Shaping a minibinder to the surface of phosphoglycerate mutase

How can a small helical protein cover a patch of phenylalanine, leucine and valine while also satisfying the charged and polar groups around it? Burying nonpolar surface helps binding, but burying a charge without a partner is costly. This is the problem posed by a largely helical site on phosphoglycerate mutase from Phycisphaerales.

Target sequence: MRPRCTYVRHAESSPDSNDHTRPLTPFGAKTARALGDRVRSTLGTPDLIFSSDAKRARSTADLLDLGRVLIRPELYLASADFLARFTQSLPQVEHVLVVAHNPGLAELLWRHDPKREHVPPASGFQLIWEVDDWLLTGVEPPSGWRQFSASGESDS

Starting binder, 63 residues: MAEPRILSPELREKVIEQFAEFYREARERSPEAARGARETIEQVLARLRGVTWEEIEETLRNA

A model of the two together, with the target as the first chain:
């Protein structure tokens, strides 16, 4: 097994008086569907999908159309450190996808590639490790990463 | 199955500290997050030899 975690920032959302209930915009919904097609064709279908409980994240995860979505409220506005520990604790499957938020996602990416300061809505990155246990992702650096969006993929 | 993993002393200490911090952050958010984090940690501990929840809890008290 070689752990691969695909991190996705939720798609474009509109304002709301309650942050948890902010919905996707029509453009956000369109790009979320396109992002799902991109993930399926270039990264493969994940074995497990997690999402924060924010409406915009759950809606994004559903529109990806990549499988059943497991809701984890602790992913809401999770920091980069929390995301790293969540990743370290994942079940022993090969490919996990996580829908979450900035600035935690952007900071997590920046730690592995300081030239990458942005994670736009409906985009993400994948971290890959050369280890045999998700636990070890907390103590070994990724062996590779790539960034992608609904419109394309950017390797570095 | 997989046999329980044995961690080197250095890695064991680091993992205990990482999981203590993970749980502490979850606890600060809500009781629900704390329960989820503990359940997740305990599932990992079940795959390890010689690392216990009590050791993680002790690290929390000493921090």
């Amino acid at each position: 097994m070689r752990p691969r975690c695909t991190y996705v920032r939720h798609a474009e959302s509109s304002p709301d008086s309650n942050d948890h209930t902010r919905p996707l915009t029509p453009f956000g919904a369109k790009t979320a569907r396109a992002l799902g097609d991109r993930v399926r064709s270039t990264l493969g279908t994940p074995d497990l999908i997690f999402s924060s409980d924010a409406k915009r994240a759950r809606s994004t995860a559903d529109l990806l159309d990549l499988g059943r979505v497991l809701i984890r409220p602790e992913l809401y506005l999770a920091s980069a450190d929390f995301l790293a520990r969540f990743t370290q604790s994942l079940p022993q499957v090969e490919h996990v996808l996580v829908v979450a938020h900035n600035p935690g996602l952007a900071e997590l990416l920046w730690r592995h590639d300081p030239k990458r300061e942005h994670v736009p809505p409906a985009s993400g990155f994948q971290l890959i490790w050369e280890v045999d246990d998700w636990l070890l992702t907390g103590v070994e650096p990724p062996s590779g990463w790539r960034q992608f969006s609904a419109s394309g993929e950017s390797d570095s | 199955m997989a046999e329980p993993r044995i961690l080197s002393p250095e890695l064991r200490e680091k993992v205990i500290e990482q999981f203590a911090e993970f749980y502490r952050e979850a606890r600060e958010r809500s009781p629900e997050a704390a329960r989820g984090a503990r359940e997740t940690i305990e599932q990992v501990l079940a795959r390890l030899r010689g690392v216990t929840w009590e050791e993680i809890e002790e690290t929390l008290r000493n921090a």

Every structure here is computed, and every verdict on binding is drawn from those models rather than from measurement. Each candidate is compared with the parent sequence, meaning the best design so far. Mutations are always in the binder, and the residues they contact belong to the target.

1. Problem: Q18, in the binder's first helix, packs against target R85 and hydrogen-bonds to Q88 and the G138 backbone. V44, in the second helix, rests on S89. What does Q18T/V44L do? Solution: The modelled interface deteriorates, and no reliable binding pose emerges. Threonine may not reproduce the amide's hydrogen bonds, or leucine may crowd S89. The starting design remains the parent sequence.

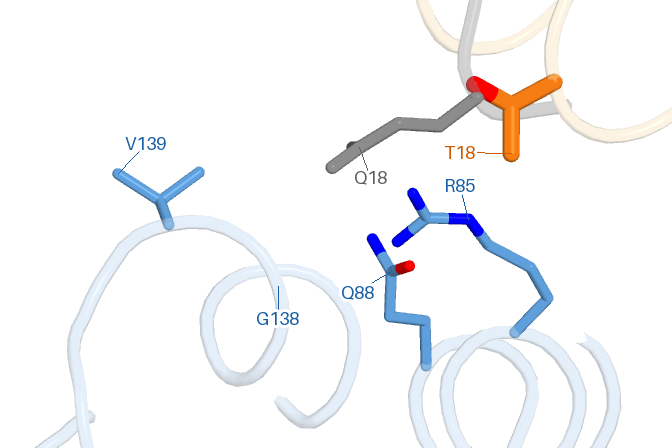
Q18T beside target R85, Q88, G138 and V139, with the old side chain gray, the new one orange and target residues blue. Here and below, any dashes link polar atoms that lie close in one sampled model; a bond that most other predictions lack is treated as absent in the text.

2. Problem: In the first helix, L11 touches target V139, and F22 lies against F82, R85 and F86. How does L11R/F22R fare? Solution: It comes out far behind in the prediction, with its placement uncertain. Both mutations bring charge to nonpolar contacts, and R22 could also repel target R85.

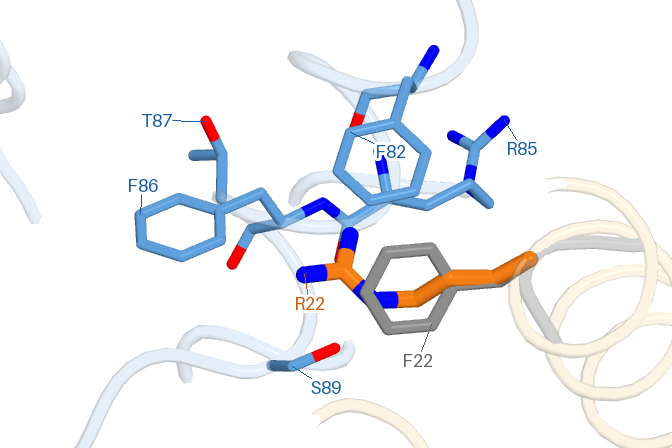
F22R with target F82, R85 and F86.

3. Problem: Q18H/E25K replaces the glutamine bonded to target Q88 and a first-helix glutamate that hydrogen-bonds to S79 and packs on F82. What follows? Solution: The modelled interface deteriorates sharply and has no dependable geometry. Lysine cannot accept a hydrogen bond as glutamate can, and histidine's rigid ring may fit poorly at 18.

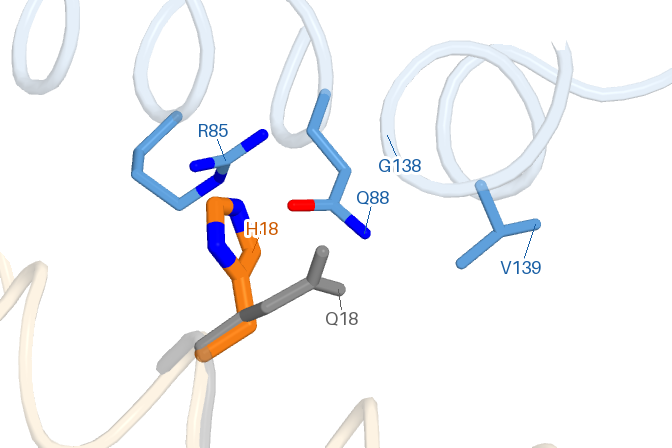
Q18H near target R85, Q88 and G138.

4. Problem: V15 and F19, a turn apart in the first helix, both touch target L135, and F19 also meets Q88. What is the effect of V15T/F19I? Solution: The prediction puts this candidate far behind and cannot dock it convincingly. A new hydroxyl and the loss of a broad ring probably weaken the nonpolar cover over L135.

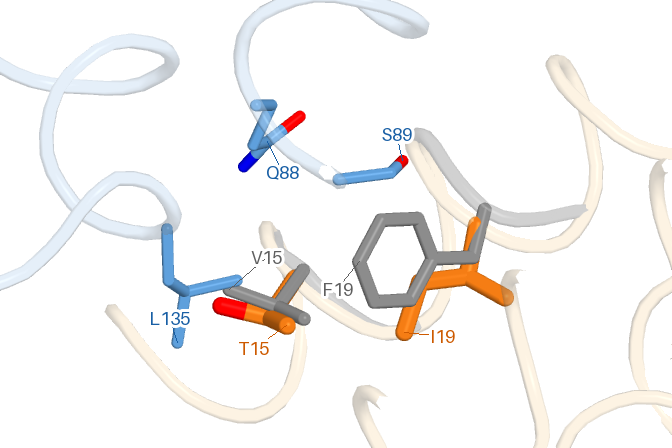
V15T/F19I with target Q88, S89 and L135.

5. Problem: F22 covers target F82 and F86, while R47, in the second helix, packs on Q92 and forms a salt bridge with D133. Where does F22I/R47L land? Solution: Far behind in the prediction, without a settled pose. Leucine cannot form the salt bridge, and isoleucine, branched close to the backbone, may be the wrong shape at 22.

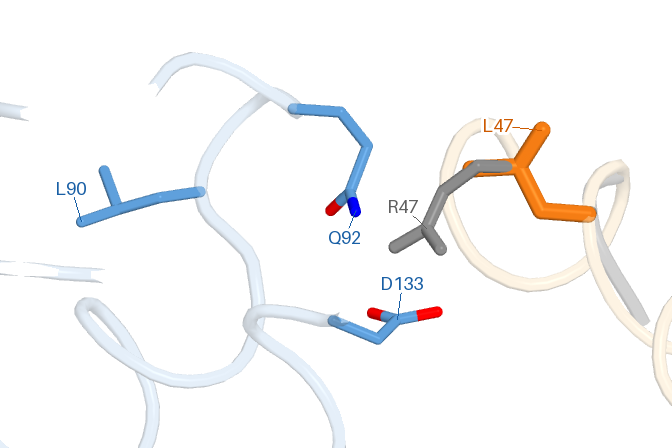
R47L with target L90, Q92 and D133.

6. Problem: L11 contacts target V139, and A26, in the first helix, only grazes F82. What happens with L11M/A26K? Solution: A large deterioration of the modelled interface leaves the pose uncertain. Methionine is a mild substitution, so suspicion falls on the long, charged lysine beside F82, although neither is tested alone.

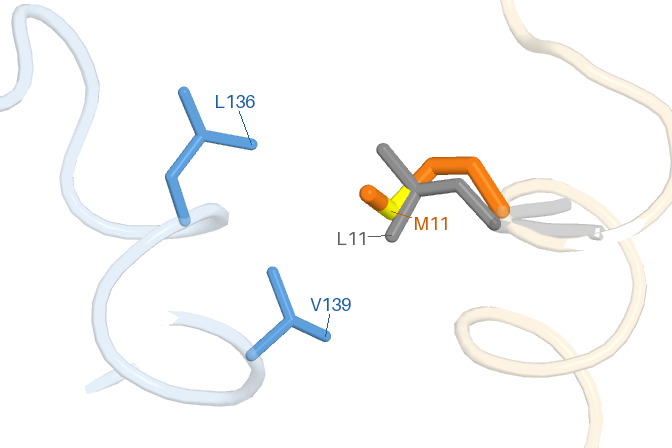
L11M near target L136 and V139.

7. Problem: L11M/Q18E alters the contact with target V139 and the hydrogen bonds to Q88 and G138. How does it compare? Solution: It too comes out far behind in the prediction, with no trustworthy pose. Glutamate might pair with target R85, but it lacks the amide's hydrogen-bond donor, which may matter more.

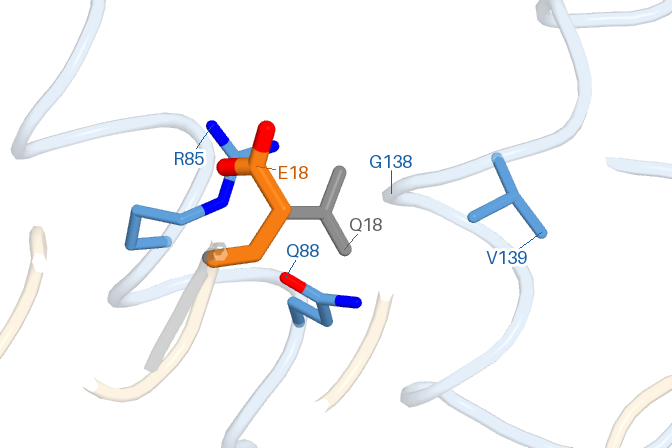
Q18E among target R85, Q88, G138 and V139.

8. Problem: R29, late in the first helix, hydrogen-bonds to the target's E74 backbone and packs on A78 and F82. L11 sits on V139. What does L11V/R29V bring? Solution: The modelled interface deteriorates greatly, and the docking is unresolved. Both side chains shorten and may fall out of reach, and valine's cannot hydrogen-bond.

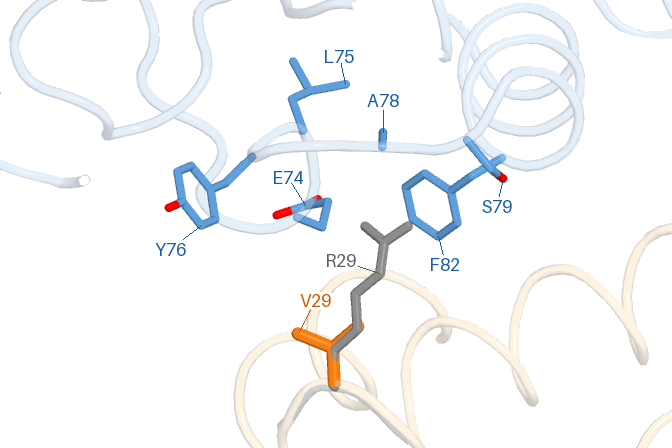
R29V near target E74, A78 and F82.

9. Problem: F22D/L48W changes the ring against target F82 and F86, and a loop leucine that touches L135. What is the result? Solution: The candidate comes out behind in the prediction and lacks a credible pose. Aspartate is probably costly to bury against aromatic rings, and tryptophan's own effect cannot be separated out.

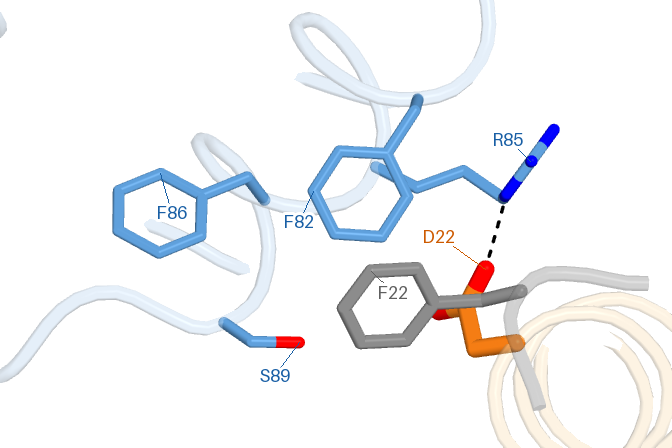
F22D with target F82, R85 and F86.

10. Problem: E21, in the first helix, and E32, in the second, make no lasting contact with the target. Does E21A/E32S matter? Solution: Yes, the modelled interface improves, and this becomes the parent sequence. Neither new residue makes a steady contact, so contacts do not explain the gain. Removing two negative charges may ease repulsion from acidic target groups.

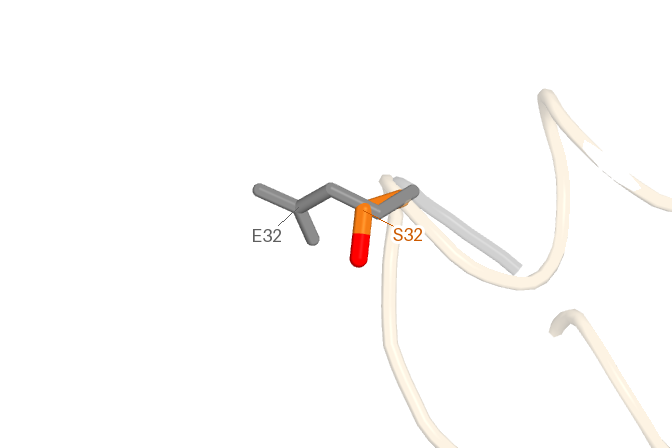
E32S, with no target residue close enough to be drawn.

11. Problem: Q18 bonds to target Q88 and G138, while T59, in the third helix, has no consistent partner. How does Q18E/T59E do? Solution: It comes out far behind in the prediction and cannot be placed reliably. A second setback involving Q18E strengthens the suspicion that an acid does not suit this position.

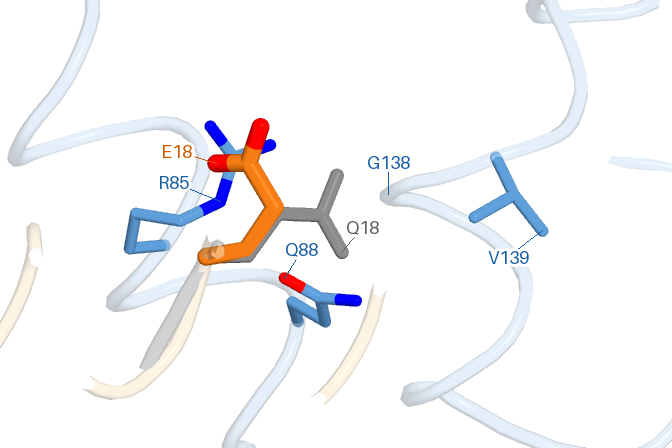
Q18E beside target R85, Q88 and G138.

12. Problem: E25 meets target S79 and F82, and A33, in the second helix, lies against E74. What comes of E25Y/A33V? Solution: The modelled interface deteriorates steeply, with no clear pose. Tyrosine may disrupt the hydrogen bond to S79, and valine may need more room than alanine leaves.

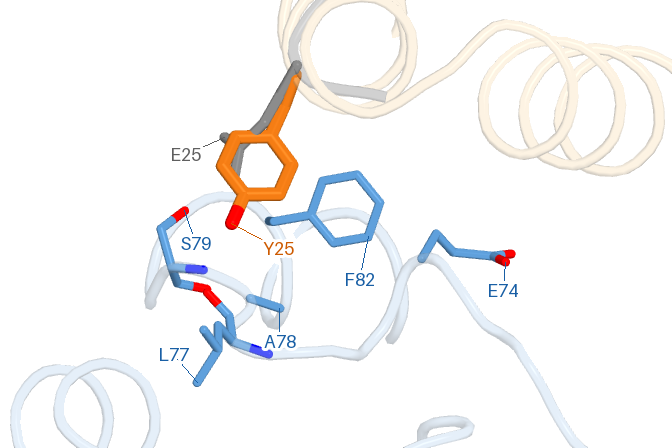
E25Y with target E74, A78, S79 and F82.

13. Problem: F19 packs on target Q88 and L135, while R29 touches F82 and bonds to the E74 backbone. What does F19Q/R29F achieve? Solution: It finishes far behind in the prediction, its binding mode uncertain. The likely costs are a polar group against L135 and a ring unable to donate arginine's hydrogen bond.

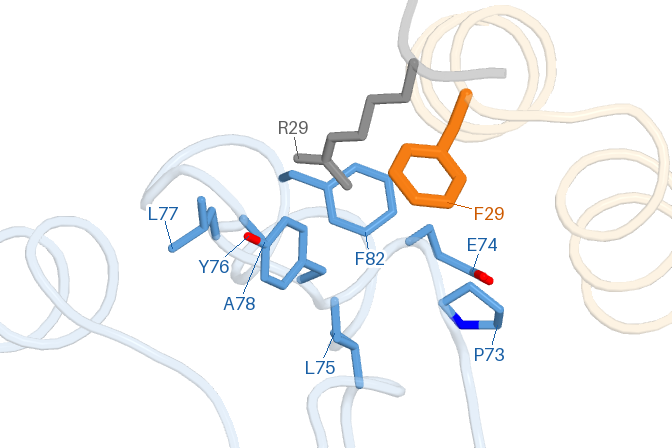
R29F near target E74, Y76 and F82.

14. Problem: In the second helix, A33 packs on target E74, and G36 just brushes R72 and E74. What happens with A33R/G36A? Solution: The modelled interface deteriorates badly, and no firm pose remains. Arginine could in principle pair with E74, but added bulk at either position may hold the helix away.

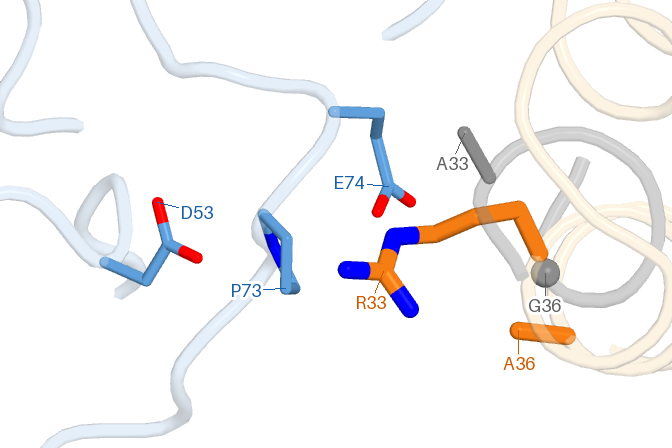
A33R/G36A with target D53, P73 and E74.

15. Problem: Q18T/A33M changes the amide bonded to target Q88 and the methyl group against E74. How does it perform? Solution: The prediction places it far behind, again without a dependable pose. Threonine may lose hydrogen bonds, and methionine is the third larger residue at 33 to accompany a setback, suggesting limited space.

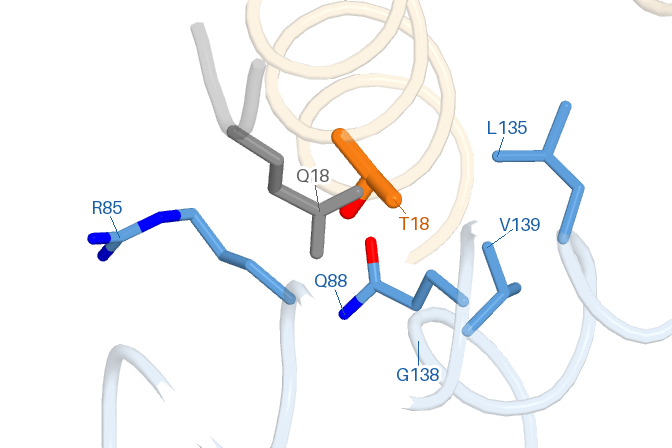
Q18T with target R85, Q88 and G138.

16. Problem: K14, in the first helix, rests on target V139, and F22 on F82, R85 and F86. What is the effect of K14H/F22L? Solution: The modelled interface improves greatly, giving a new parent sequence. H14 keeps V139, packs on G138 and hydrogen-bonds to Q88, while L22 retains all three partners. Binder L11 shifts from V139 to L136, binder L7 leaves L135, and Q18 trades its G138 bond for one to R85 and now packs on Q88. Histidine's added bond and leucine's compact shape may seat the helix better, but neither can be credited alone.

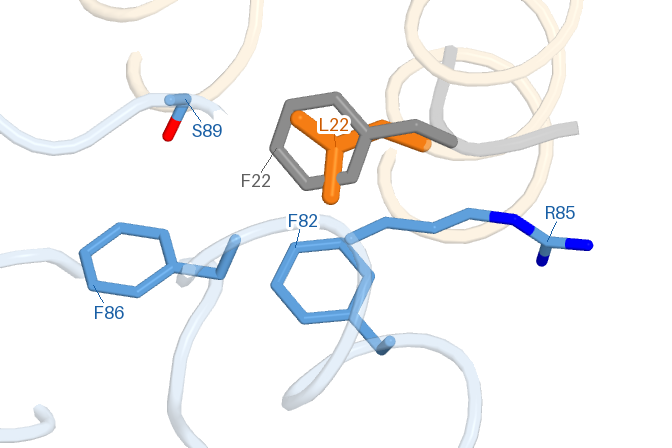
F22L with target F82, R85 and F86.

17. Problem: A37, in the second helix, lightly touches target E74. R47 now hydrogen-bonds to Q92 as well as pairing with D133. How does A37P/R47Q fare? Solution: It comes out far behind in the prediction, with its position unresolved. Proline probably distorts the helix, and neutral glutamine cannot keep the salt bridge.

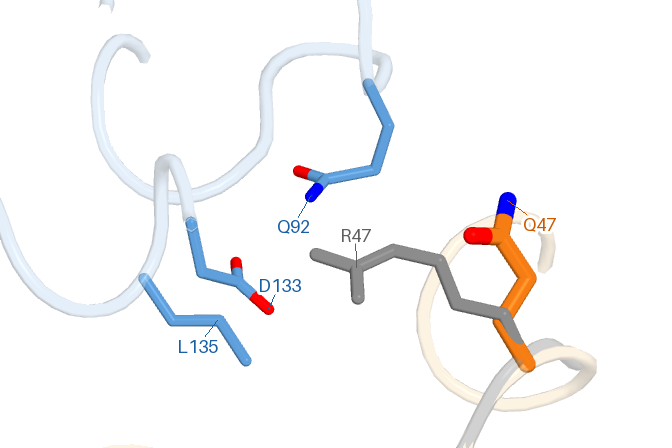
R47Q near target Q92, D133 and L135.

18. Problem: R5, in the binder's opening loop, forms salt bridges with target D132 and D133. Q18 packs on and hydrogen-bonds to R85 and Q88. What does R5K/Q18N do? Solution: The candidate comes out ahead in the prediction and is kept. K5 retains only the D133 salt bridge. N18 stops packing on Q88 but keeps both hydrogen bonds and adds one to the R85 backbone. The shorter amide may fit the shifted contacts better, though K5 could also contribute.

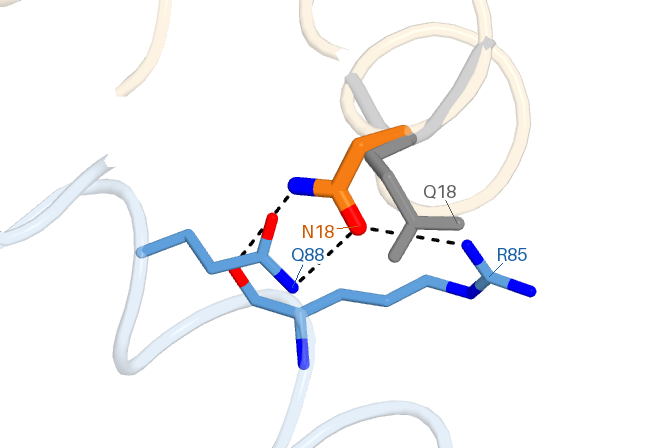
Q18N with target R85 and Q88.

The best design carries R5K/K14H/Q18N/E21A/F22L/E32S. It comes out far ahead of the start in the prediction, and its interface is modelled with confidence.

Final binder: MAEPKILSPELREHVIENFAALYREARERSPSAARGARETIEQVLARLRGVTWEEIEETLRNA

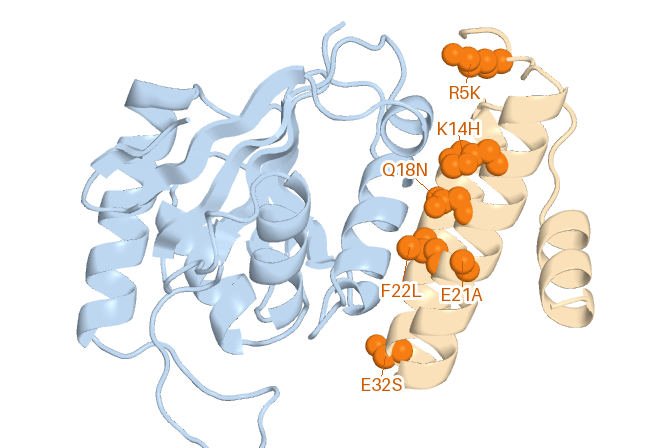
The whole final complex, with the target pale blue, the binder pale orange and side chains that differ from the start as orange spheres.

What does this target want? Because mutations come in pairs, each preference is an inference. The predictions favor a nonpolar core: binder L22 against target F82 and F86, binder V15, F19 and L48 around target L135, and binder L11 on target L136. Shape seems to count at 22, where leucine accompanies a large gain and isoleucine a large loss.

Around that core, they favor matched polar groups. These are histidine at 14 for target Q88, a neutral amide at 18 for R85 and Q88, glutamate at 25 for S79, arginine at 29 for the E74 and Y76 backbone, and positive charges at 5 and 47 for D133. They also favor keeping binder positions 26, 33, 36 and 37 small, and replacing the glutamates at 21 and 32 with small neutral residues. The predictions argue against charge at 22, polar residues over target L135, threonine, histidine or glutamate at 18, proline in the second helix, and loss of the arginines at 29 and 47.